# Antibody substitutions against a Streptomyces STAS domain

The target was a STAS domain-containing protein from Streptomyces. Its site was a largely helical surface with a hydrophobic patch bordered by charged side chains. All structures and binding effects here were model predictions, not experimental findings.

Target sequence: MTKSAEFAEDGIPQGFVASGAHTYKSRGVATVTRDLSAPPDTWLLVVRGEFDRDTLPCLRAALDDAYAADAERIALDLSGVTFGDSSFLNELLEAHGHPGQLVLVGPFTGQIRRLFELTGTDQVLALAADRADAGLARHPG

Starting antibody Fv: VH: EVQLVQSGGDLVQPGGSLRLSCAVSGFTVDEFMMTWVRQAPGRGLEWVSLIIIERIKHYADSVKGRFTISRDNSKNTLYLQMNSLRVEDTAVYYCARFLNDLSPYKENDYWGQGTLVTVSS VL: DIQMTQSPSALSASVGDRVTITCQASQDIGNYVNWYQQKPGKAPKLLIYDADNLDTGVPSRFSGGGSGTDFTFTISSLQPEDIATYYCHQIYRQPLTFGQGTKVELK

Predicted starting complex, target first:
């Protein structure tokens, strides 16, 4: 498994773009989208791409908005995450420390599962195998 | 060439403190996860600590609360601060490079030469 | 914590003999086992990573196998320079425990 070092050419500024679609983008390969189909008490954030120090701002921004809204539950759908490093893990642990519930929704890639296993954070963070396991989707998925 | 050069071992009394250093060359100390492993005289290897990033550190139960792993990127050096030392902490301490940010393609194995810590009255 | 039970604790063998060392994990750890060689006064040296992969420069007489809970390490034809203590090491989950070691001696 190889992390891509290439970043997208689209020139999106560091940070995010909020354009009425509840979408947060970092440079290139990282996006977070709020999925409004979730129950009213839950912020469902669909996380896609590769996450490291340079791409984390979009995830941070989405989480900050959920905190500002006093979300009772945050569900991070990590099924579209192809790579996450230790800074990504640190962001998840920060989110775990905030008031309210945090659940991470799979399926998780082998790389992400390995990160959780090695560090023991799968014993701390609440993991759901998929959206159905988290009570968020009935199928087809 | 990758090298890990250790220093800081000494004879100390129980309850004392000591800081071990592991100076790294050939890579940047924050580029890999780093670990400490110890070996009491005549005994097997015992894992002591792992640093992933400054905020994510792990310790063996036998040293938790007494030992602190850290690194200084400006000096390219890994540290083990050992407080409240006990006789059973007497060992050769090794620093070692672990995983490169969880890349499965870089399972390189590099160890320091070891440094002896003796805790005795 | 994951315990690594290594056996035998010691063995004697002649040059040319096949040597087999086993390691049993207290839970399923996939293939996340490394094997190290250590000579007196020296740091450990990695021989086998992720159960069955030879590290660069390691002679082909060394091999590893297994998955889950049962792992083996084999020297197909013992050489005098292979006299050392060998350790299995699980790298699946912290705390990253070692087996107790197997001392290999010449007859």
């Amino acid at each position: 498994m190889t992390k891509s070092a290439e970043f997208a050419e689209d020139g999106i500024p560091q940070g995010f773009v909020a354009s009425g679609a509840h979408t947060y983008k970092s440079r290139g390969v990282a996006t977070v989208t709020r999925d409004l189909s979730a129950p009213p008490d839950t912020w469902l954030l669909v996380v896609r791409g590769e996450f490291d120090r340079d791409t984390l701002p979009c995830l941070r921004a989405a989480l900050d908005d959920a905190y500002a809204a006093d979300a009772e539950r945050i569900a991070l759908d990590l099924s579209g995450v192809t790579f996450g490093d230790s800074s990504f893990l640190n962001e998840l642990l920060e989110a775990h420390g905030h008031p309210g519930q945090l659940v991470l929704v799979g399926p998780f890639t082998g790389q992400i599962r390995r990160l959780f296993e090695l560090t023991g954070t799968d014993q701390v963070l609440a993991l759901a195998a998929d959206r159905a396991d988290a009570g968020l989707a009935r199928h087809p998925g | 060439e990758v090298q890990l050069v250790q220093s800081g071992g000494d004879l100390v009394q129980p309850g004392g403190s000591l800081r071990l250093s592991c100076a790294v060359s050939g890579f940047t100390v924050d580029e890999f996860m780093m670990t400490w492993v110890r070996q009491a005289p005549g005994r097997g290897l015992e894992w002591v600590s792992l640093i992933i990033i400054e905020r994510i550190k792990h310790y063996a139960d036998s040293v938790k609360g007494r030992f602190t792993i850290s690194r200084d990127n400006s000096k390219n050096t890994l540290y083990l601060q050992m407080n409240s030392l006990r006789v059973e902490d007497t060992a050769v301490y090794y620093c070692a490079r672990f995983l490169n940010d969880l890349s499965p393609y870089k399972e390189n194995d590099y160890w320091g030469q070891g440094t002896l810590v003796t805790v005795s009255s | 914590d994951i315990q690594m039970t290594q056996s035998p604790s010691a063995l004697s063998a002649s040059v040319g003999d096949r040597v087999t060392i086993t390691c049993q994990a207290s839970q399923d750890i996939g293939n996340y086992v490394n094997w190290y060689q250590q000579k007196p006064g020296k740091a450990p040296k990695l021989l086998i990573y992720d159960a069955d992969n030879l590290d660069t420069g390691v002679p082909s007489r060394f091999s590893g196998g297994g998955s889950g809970t049962d792992f083996t390490f084999t020297i197909s034809s013992l050489q005098p320079e292979d006299i050392a203590t060998y350790y299995c090491h699980q790298i699946y989950r912290q705390p990253l425990t070692f087996g107790q070691g197997t001392k290999v001696e010449l007859k």

Numbering ran sequentially along each chain, not by an antibody scheme. At the start, heavy CDR-H2 lay along the target's Ser86 to Glu94 helix and touched Thr119, while light CDR-L3 met target Arg114, Glu117, Leu118 and Asp122. Each round was built on the current lead and compared with it.

## CDR-H3 and neighbouring loops

In round 1, the predicted consequence of heavy p.Leu102Gly was preserved binding. Neither leucine nor glycine held a lasting contact with the target, so this pose apparently had little to lose there. The starting design remained the lead.

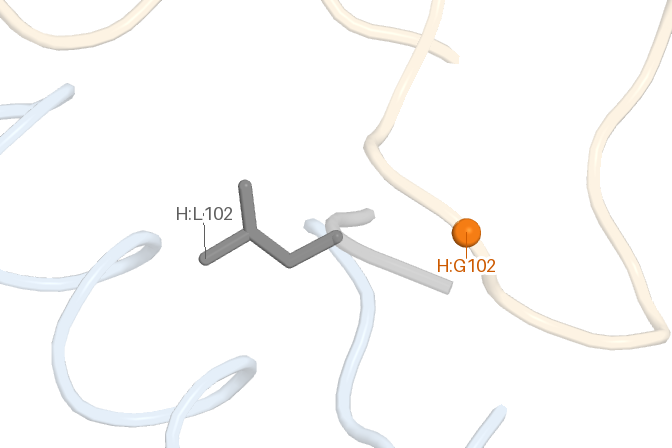
Heavy p.Leu102Gly, old binder overlaid on the new pose, with the old side chain gray, the new orange and no target residue (otherwise blue) near enough to draw. Each close-up shows one of several predicted models, with close polar atoms joined by dashes; some don't hold up in repeat predictions, and the text doesn't count them.

Round 2 paired heavy p.Ile52Glu with light p.Ile91Tyr and was expected to fall behind the current lead. Heavy Ile52 had rested against target Thr119, and light Ile91 had made a backbone hydrogen bond to target Arg114. The variant could not be placed reliably, leaving the cause open, and was dropped.

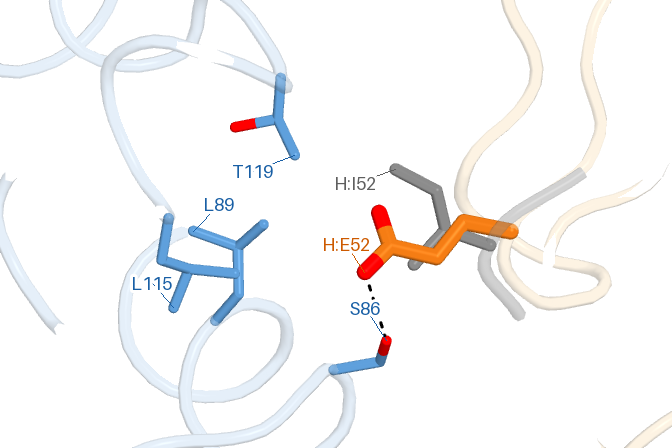
Heavy p.Ile52Glu with target Ser86, Leu89, Leu115 and Thr119.

In round 3, the binder carrying heavy p.Pro104Arg outperformed the current lead in predicted binding. Proline had made no lasting contact, whereas arginine formed salt bridges with target Glu50 and Asp52 and lay against Phe83. A long, positive side chain evidently suited this acidic loop patch. Heavy Asp101 also gained a salt bridge to target Arg114, and heavy Leu102 now met target Leu118. This became the lead.

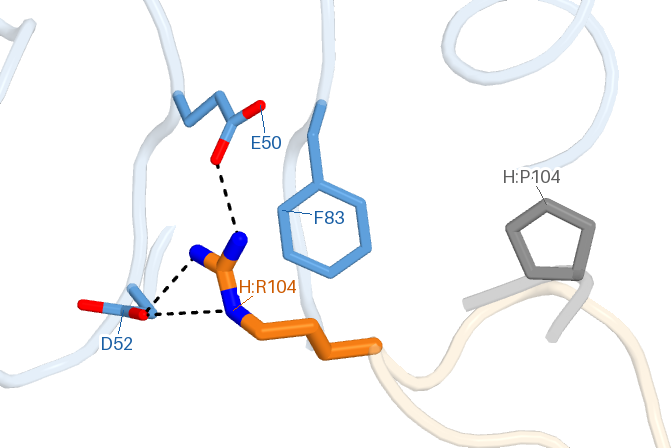
Heavy p.Pro104Arg, old binder overlaid on the new pose, with target Glu50, Asp52 and Phe83.

Per the model, heavy p.Ile53Arg in round 4 probably left affinity unchanged, and it was not kept. Arginine retained isoleucine's contacts with target Ser86 and Asn90 and added Ser87, but approached the target's own Arg53. Repulsion may have offset the extra contact.

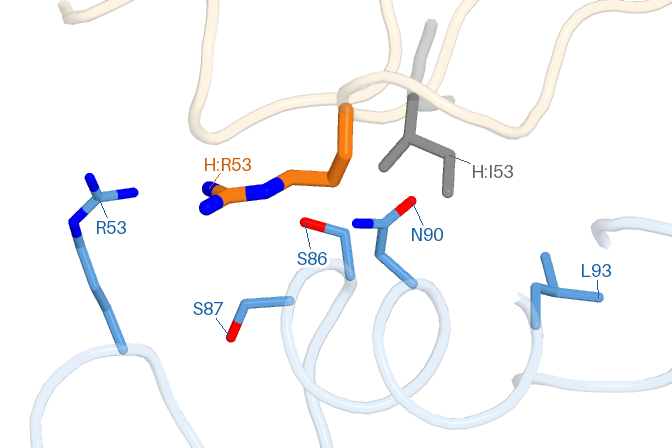
Heavy p.Ile53Arg with target Arg53, Ser86, Ser87 and Asn90.

Round 5 combined heavy p.Ile53Tyr and p.Leu102Tyr, with weakened binding as the computed consequence. Tyr53 still met target Ser86 and Asn90, but Tyr102 lost leucine's contacts with target Arg114, Leu115 and Leu118. The salt bridges of heavy Asp101 and Arg104 also vanished, although heavy Glu107 picked up target Arg114. The bulkier ring may have displaced CDR-H3. Neither substitution was kept.

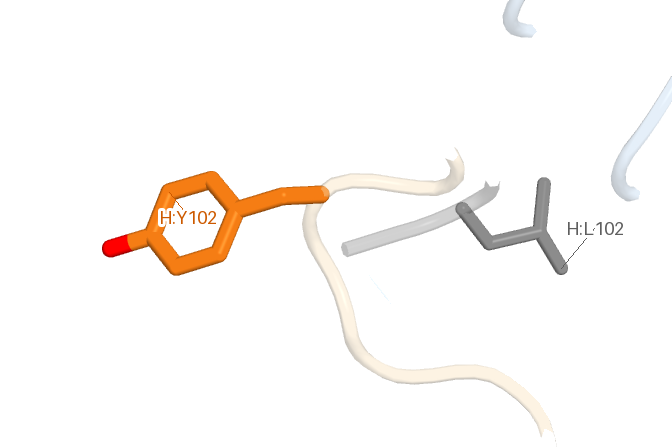
Heavy p.Leu102Tyr, old binder overlaid on the new pose, with no target residue near enough to draw.

Heavy p.Arg104Lys with light p.Tyr32Met, in round 6, was expected to trail the current lead and was discarded. Lysine kept target Asp52 and Phe83 but lost Glu50, while methionine, like tyrosine, touched target Arg114. Arginine's broad guanidinium group may have spanned the acids better, though the pairing prevented a firm attribution.

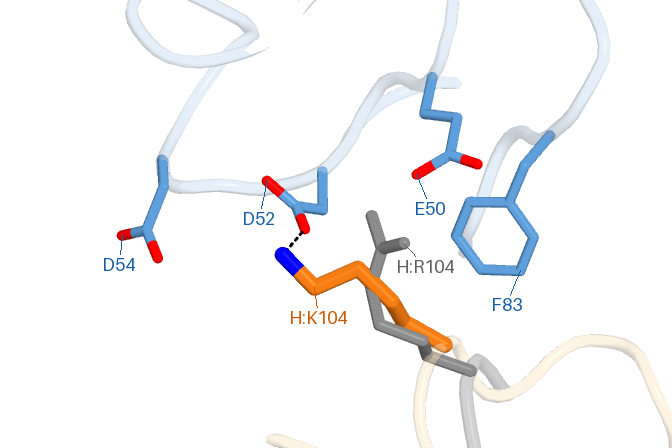
Heavy p.Arg104Lys with target Glu50, Asp52, Asp54 and Phe83.

## CDR-H2 and the helical face

In round 7, the binder carrying heavy p.Ile56Ser and p.Phe98Arg fell far short of the current lead in predicted binding. Ile56 had covered target Leu89 and Leu93, but the small, polar serine only grazed Leu93. Heavy His58 lost its hydrogen bond to the target Thr119 backbone. Position 98 made no lasting target contact with either residue, though a new charge could have disturbed the loop. Both were discarded.

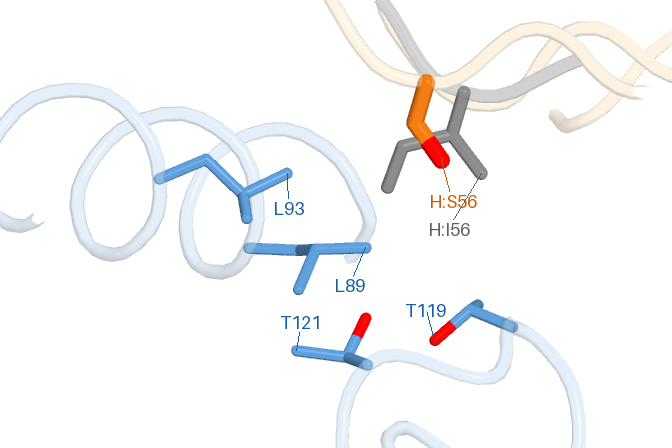
Heavy p.Ile56Ser with target Leu89, Leu93, Thr119 and Thr121.

According to the model, heavy p.Arg55Met in round 8 probably did not alter affinity. Methionine gave up the salt bridge to target Glu94 and the hydrogen bond to the Leu93 backbone, yet still leaned against Leu93. That nonpolar contact seemed to matter more than the charge. The lead kept arginine.

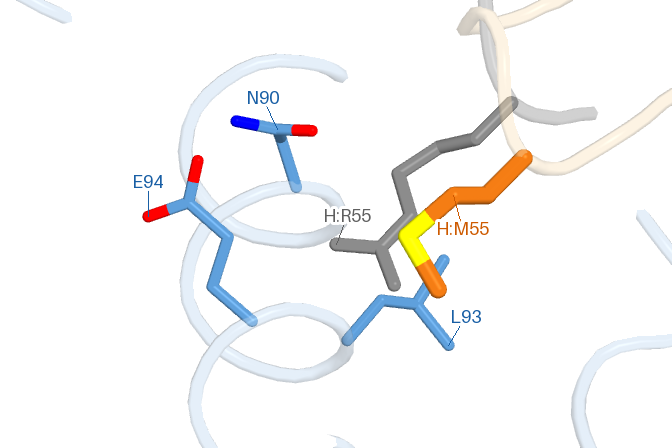
Heavy p.Arg55Met with target Asn90, Leu93 and Glu94.

The modelled consequence of heavy p.Ile53Leu with light p.Tyr32Gly, in round 9, was preserved binding. Leucine kept target Asn90 but lost Ser86, and glycine scarcely reached target Arg114. Light Tyr92 gained a backbone hydrogen bond to target Leu118, while heavy Met33 lost touch with that residue. The light Tyr32 ring appeared dispensable in this combination, and the lead stood.

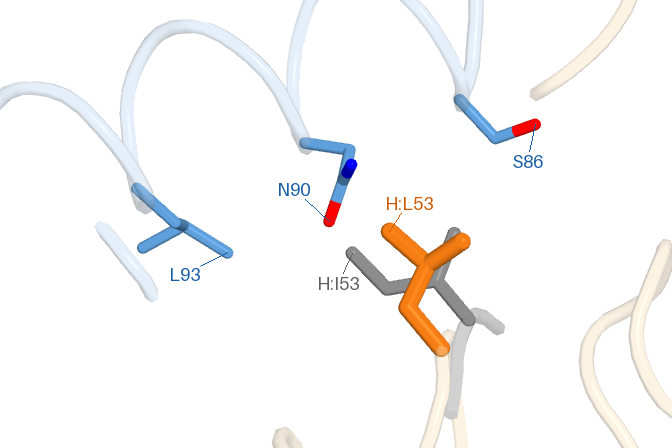
Heavy p.Ile53Leu with target Ser86, Asn90 and Leu93.

## Around target Leu118 and Thr119

Round 10 joined heavy p.Leu102Gly to light p.Leu96Arg and was expected to land far behind the current lead. No dependable pose emerged, and both were dropped. Unlike in round 1, heavy Leu102 now had contacts to lose, with target Arg114, Leu115 and Leu118. Light Leu96 had brushed target Leu118, so arginine may also have put a charge beside a hydrophobic surface. Either could have been responsible.

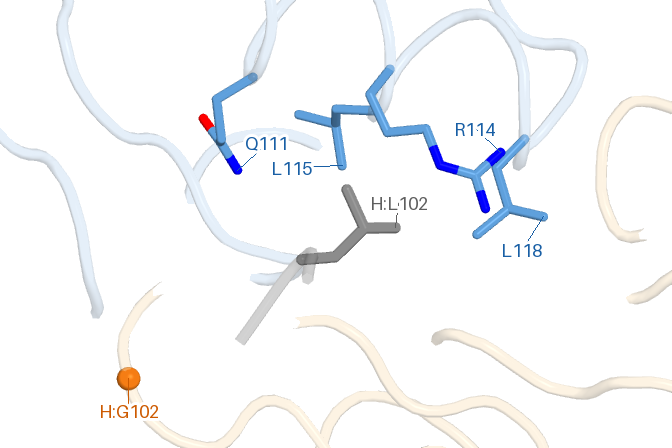
Heavy p.Leu102Gly, variant overlaid on the earlier pose, with target Gln111, Arg114, Leu115 and Leu118.

In round 11, the binder carrying heavy p.Ile52Asp underperformed the current lead in predicted binding and was set aside. Aspartate traded the contact with target Thr119 for a hydrogen bond to Ser86. That bond probably did not repay the cost of shielding a carboxylate from water, consistent with the glutamate variant in round 2.

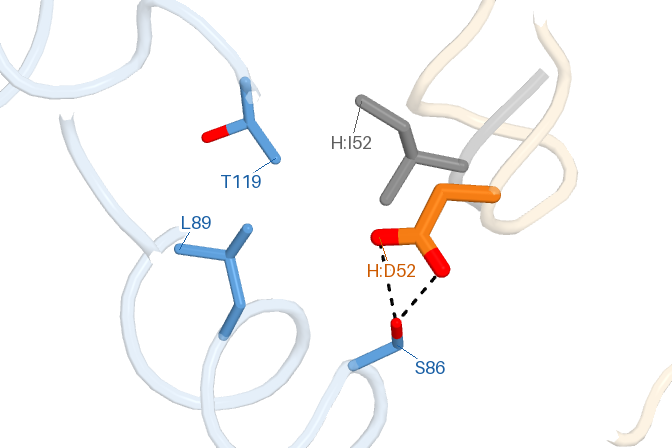
Heavy p.Ile52Asp with target Ser86, Leu89 and Thr119.

## CDR-H2 and the flanking loops

Per the model, heavy p.Arg55Gly with light p.Tyr32Leu in round 12 probably lowered affinity, and neither was kept. Heavy Gly55 lost hold of target Leu93 and Glu94, while light Leu32 still touched target Arg114. Since methionine had sufficed at heavy position 55, losing the Leu93 contact was a plausible cause, though not an isolated one.

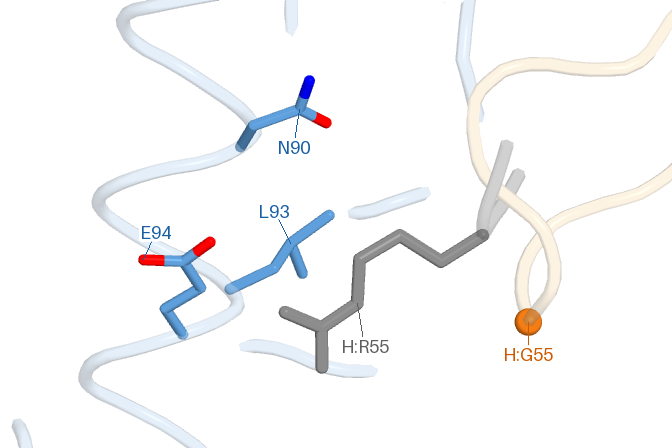
Heavy p.Arg55Gly with target Asn90, Leu93 and Glu94.

Round 13 brought heavy p.Ile52Leu and p.Asn108Asp, and the predicted consequence was strengthened binding. Leucine rested against target Ser86 instead of Thr119, and heavy Arg55 gained side-chain packing with target Glu94. Position 108 stayed out of lasting contact. A differently branched hydrophobe may have fitted better, but the credit could not be divided. Both entered the lead.

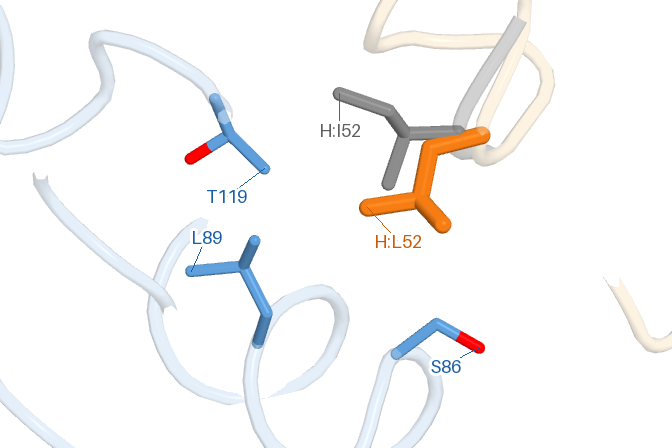
Heavy p.Ile52Leu with target Ser86, Leu89 and Thr119.

Heavy p.Ser103Lys with light p.Tyr92Trp, in round 14, was expected to come out level with the current lead and was not adopted. Lysine, like serine, only skimmed target Phe83. Tryptophan lay against target Arg114 and Glu117 without tyrosine's hydrogen bonds to them, but kept the backbone bond to Leu118. Light Arg93 switched its salt bridge from target Asp122 to Glu117. These exchanges apparently balanced.

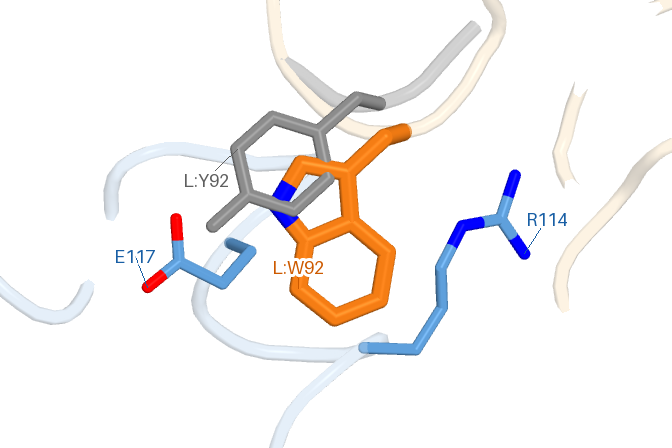
Light p.Tyr92Trp with target Arg114 and Glu117.

In round 15, the binder carrying heavy p.Ile53Leu and p.Ile56Val surpassed the current lead in predicted binding. Ile53 had touched only target Asn90, whereas leucine also reached Ser86 and Leu89. The shorter valine left target Leu89, Leu93 and Thr121 for Thr119, and heavy Arg55 lost its bond to the Leu93 backbone. Leu53 had brought no gain in round 9's combination, so the benefit may have depended on repacking with its new neighbours. Both were carried forward.

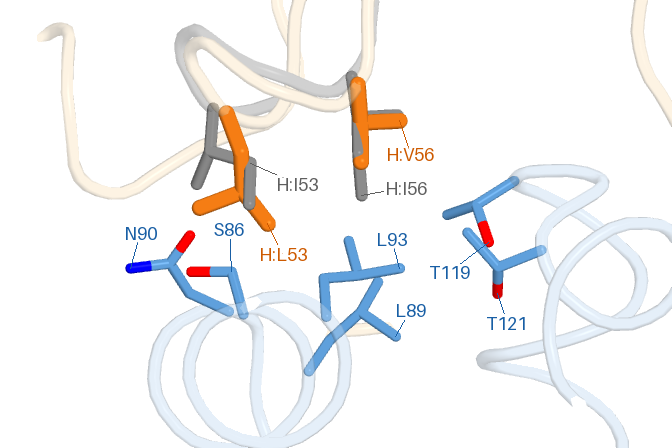
Heavy p.Ile56Val and p.Ile53Leu with target Ser86, Leu89, Asn90, Leu93, Thr119 and Thr121.

The model suggested that heavy p.Met33Leu with p.Lys106Asp, in round 16, probably left affinity as it was. Leu33 only grazed target Leu118, which methionine had pressed against, and position 106 made no lasting contact either way. New contacts from heavy Asp101 to target Gln111 and from heavy Leu102 to target Arg114 may have compensated. The lead was unchanged.

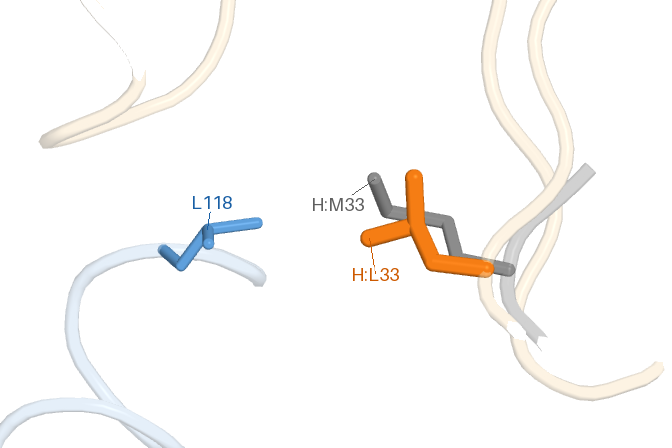
Heavy p.Met33Leu with target Leu118.

## The whole interface

The best design was the round 15 lead, predicted to bind far better than the start and modelled with a confident interface. It carried heavy p.Ile52Leu, p.Ile53Leu, p.Ile56Val, p.Pro104Arg and p.Asn108Asp.

Final sequence: VH: EVQLVQSGGDLVQPGGSLRLSCAVSGFTVDEFMMTWVRQAPGRGLEWVSLILLERVKHYADSVKGRFTISRDNSKNTLYLQMNSLRVEDTAVYYCARFLNDLSRYKEDDYWGQGTLVTVSS VL: DIQMTQSPSALSASVGDRVTITCQASQDIGNYVNWYQQKPGKAPKLLIYDADNLDTGVPSRFSGGGSGTDFTFTISSLQPEDIATYYCHQIYRQPLTFGQGTKVELK

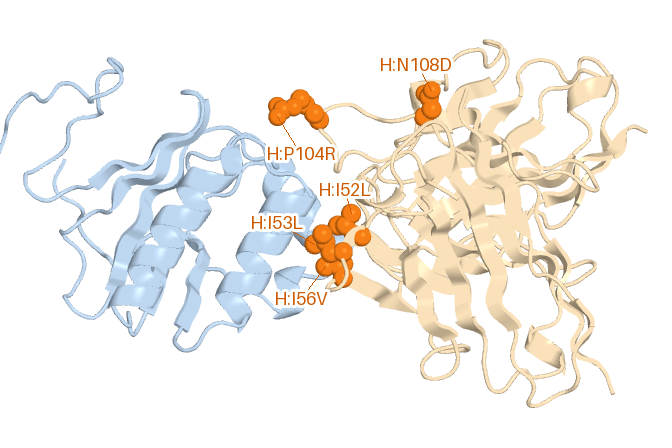
The final complex, target pale blue and binder pale orange, with side chains that differ from the start as orange spheres.

The predictions favored arginine at heavy 104, reaching target Glu50, Asp52 and Phe83, which was the only gain traced to a single substitution. In that pose, heavy Asp101 paired with target Arg114, and heavy Leu102 covered target Leu115 and Leu118. Along the helical face, they favored aliphatic side chains at heavy 52, 53 and 56, and a long one, charged or not, at heavy 55 against target Leu93. Light residues 91 to 93 held target Arg114, Glu117 and Asp122, largely through backbone hydrogen bonds and a salt bridge.

The clearest thing to avoid was an acid at heavy 52. Glycine at heavy 55, serine at heavy 56, arginine at heavy 98 or light 96, and replacing heavy Leu102 once it was engaged were also disfavored by the predictions, though only in paired substitutions.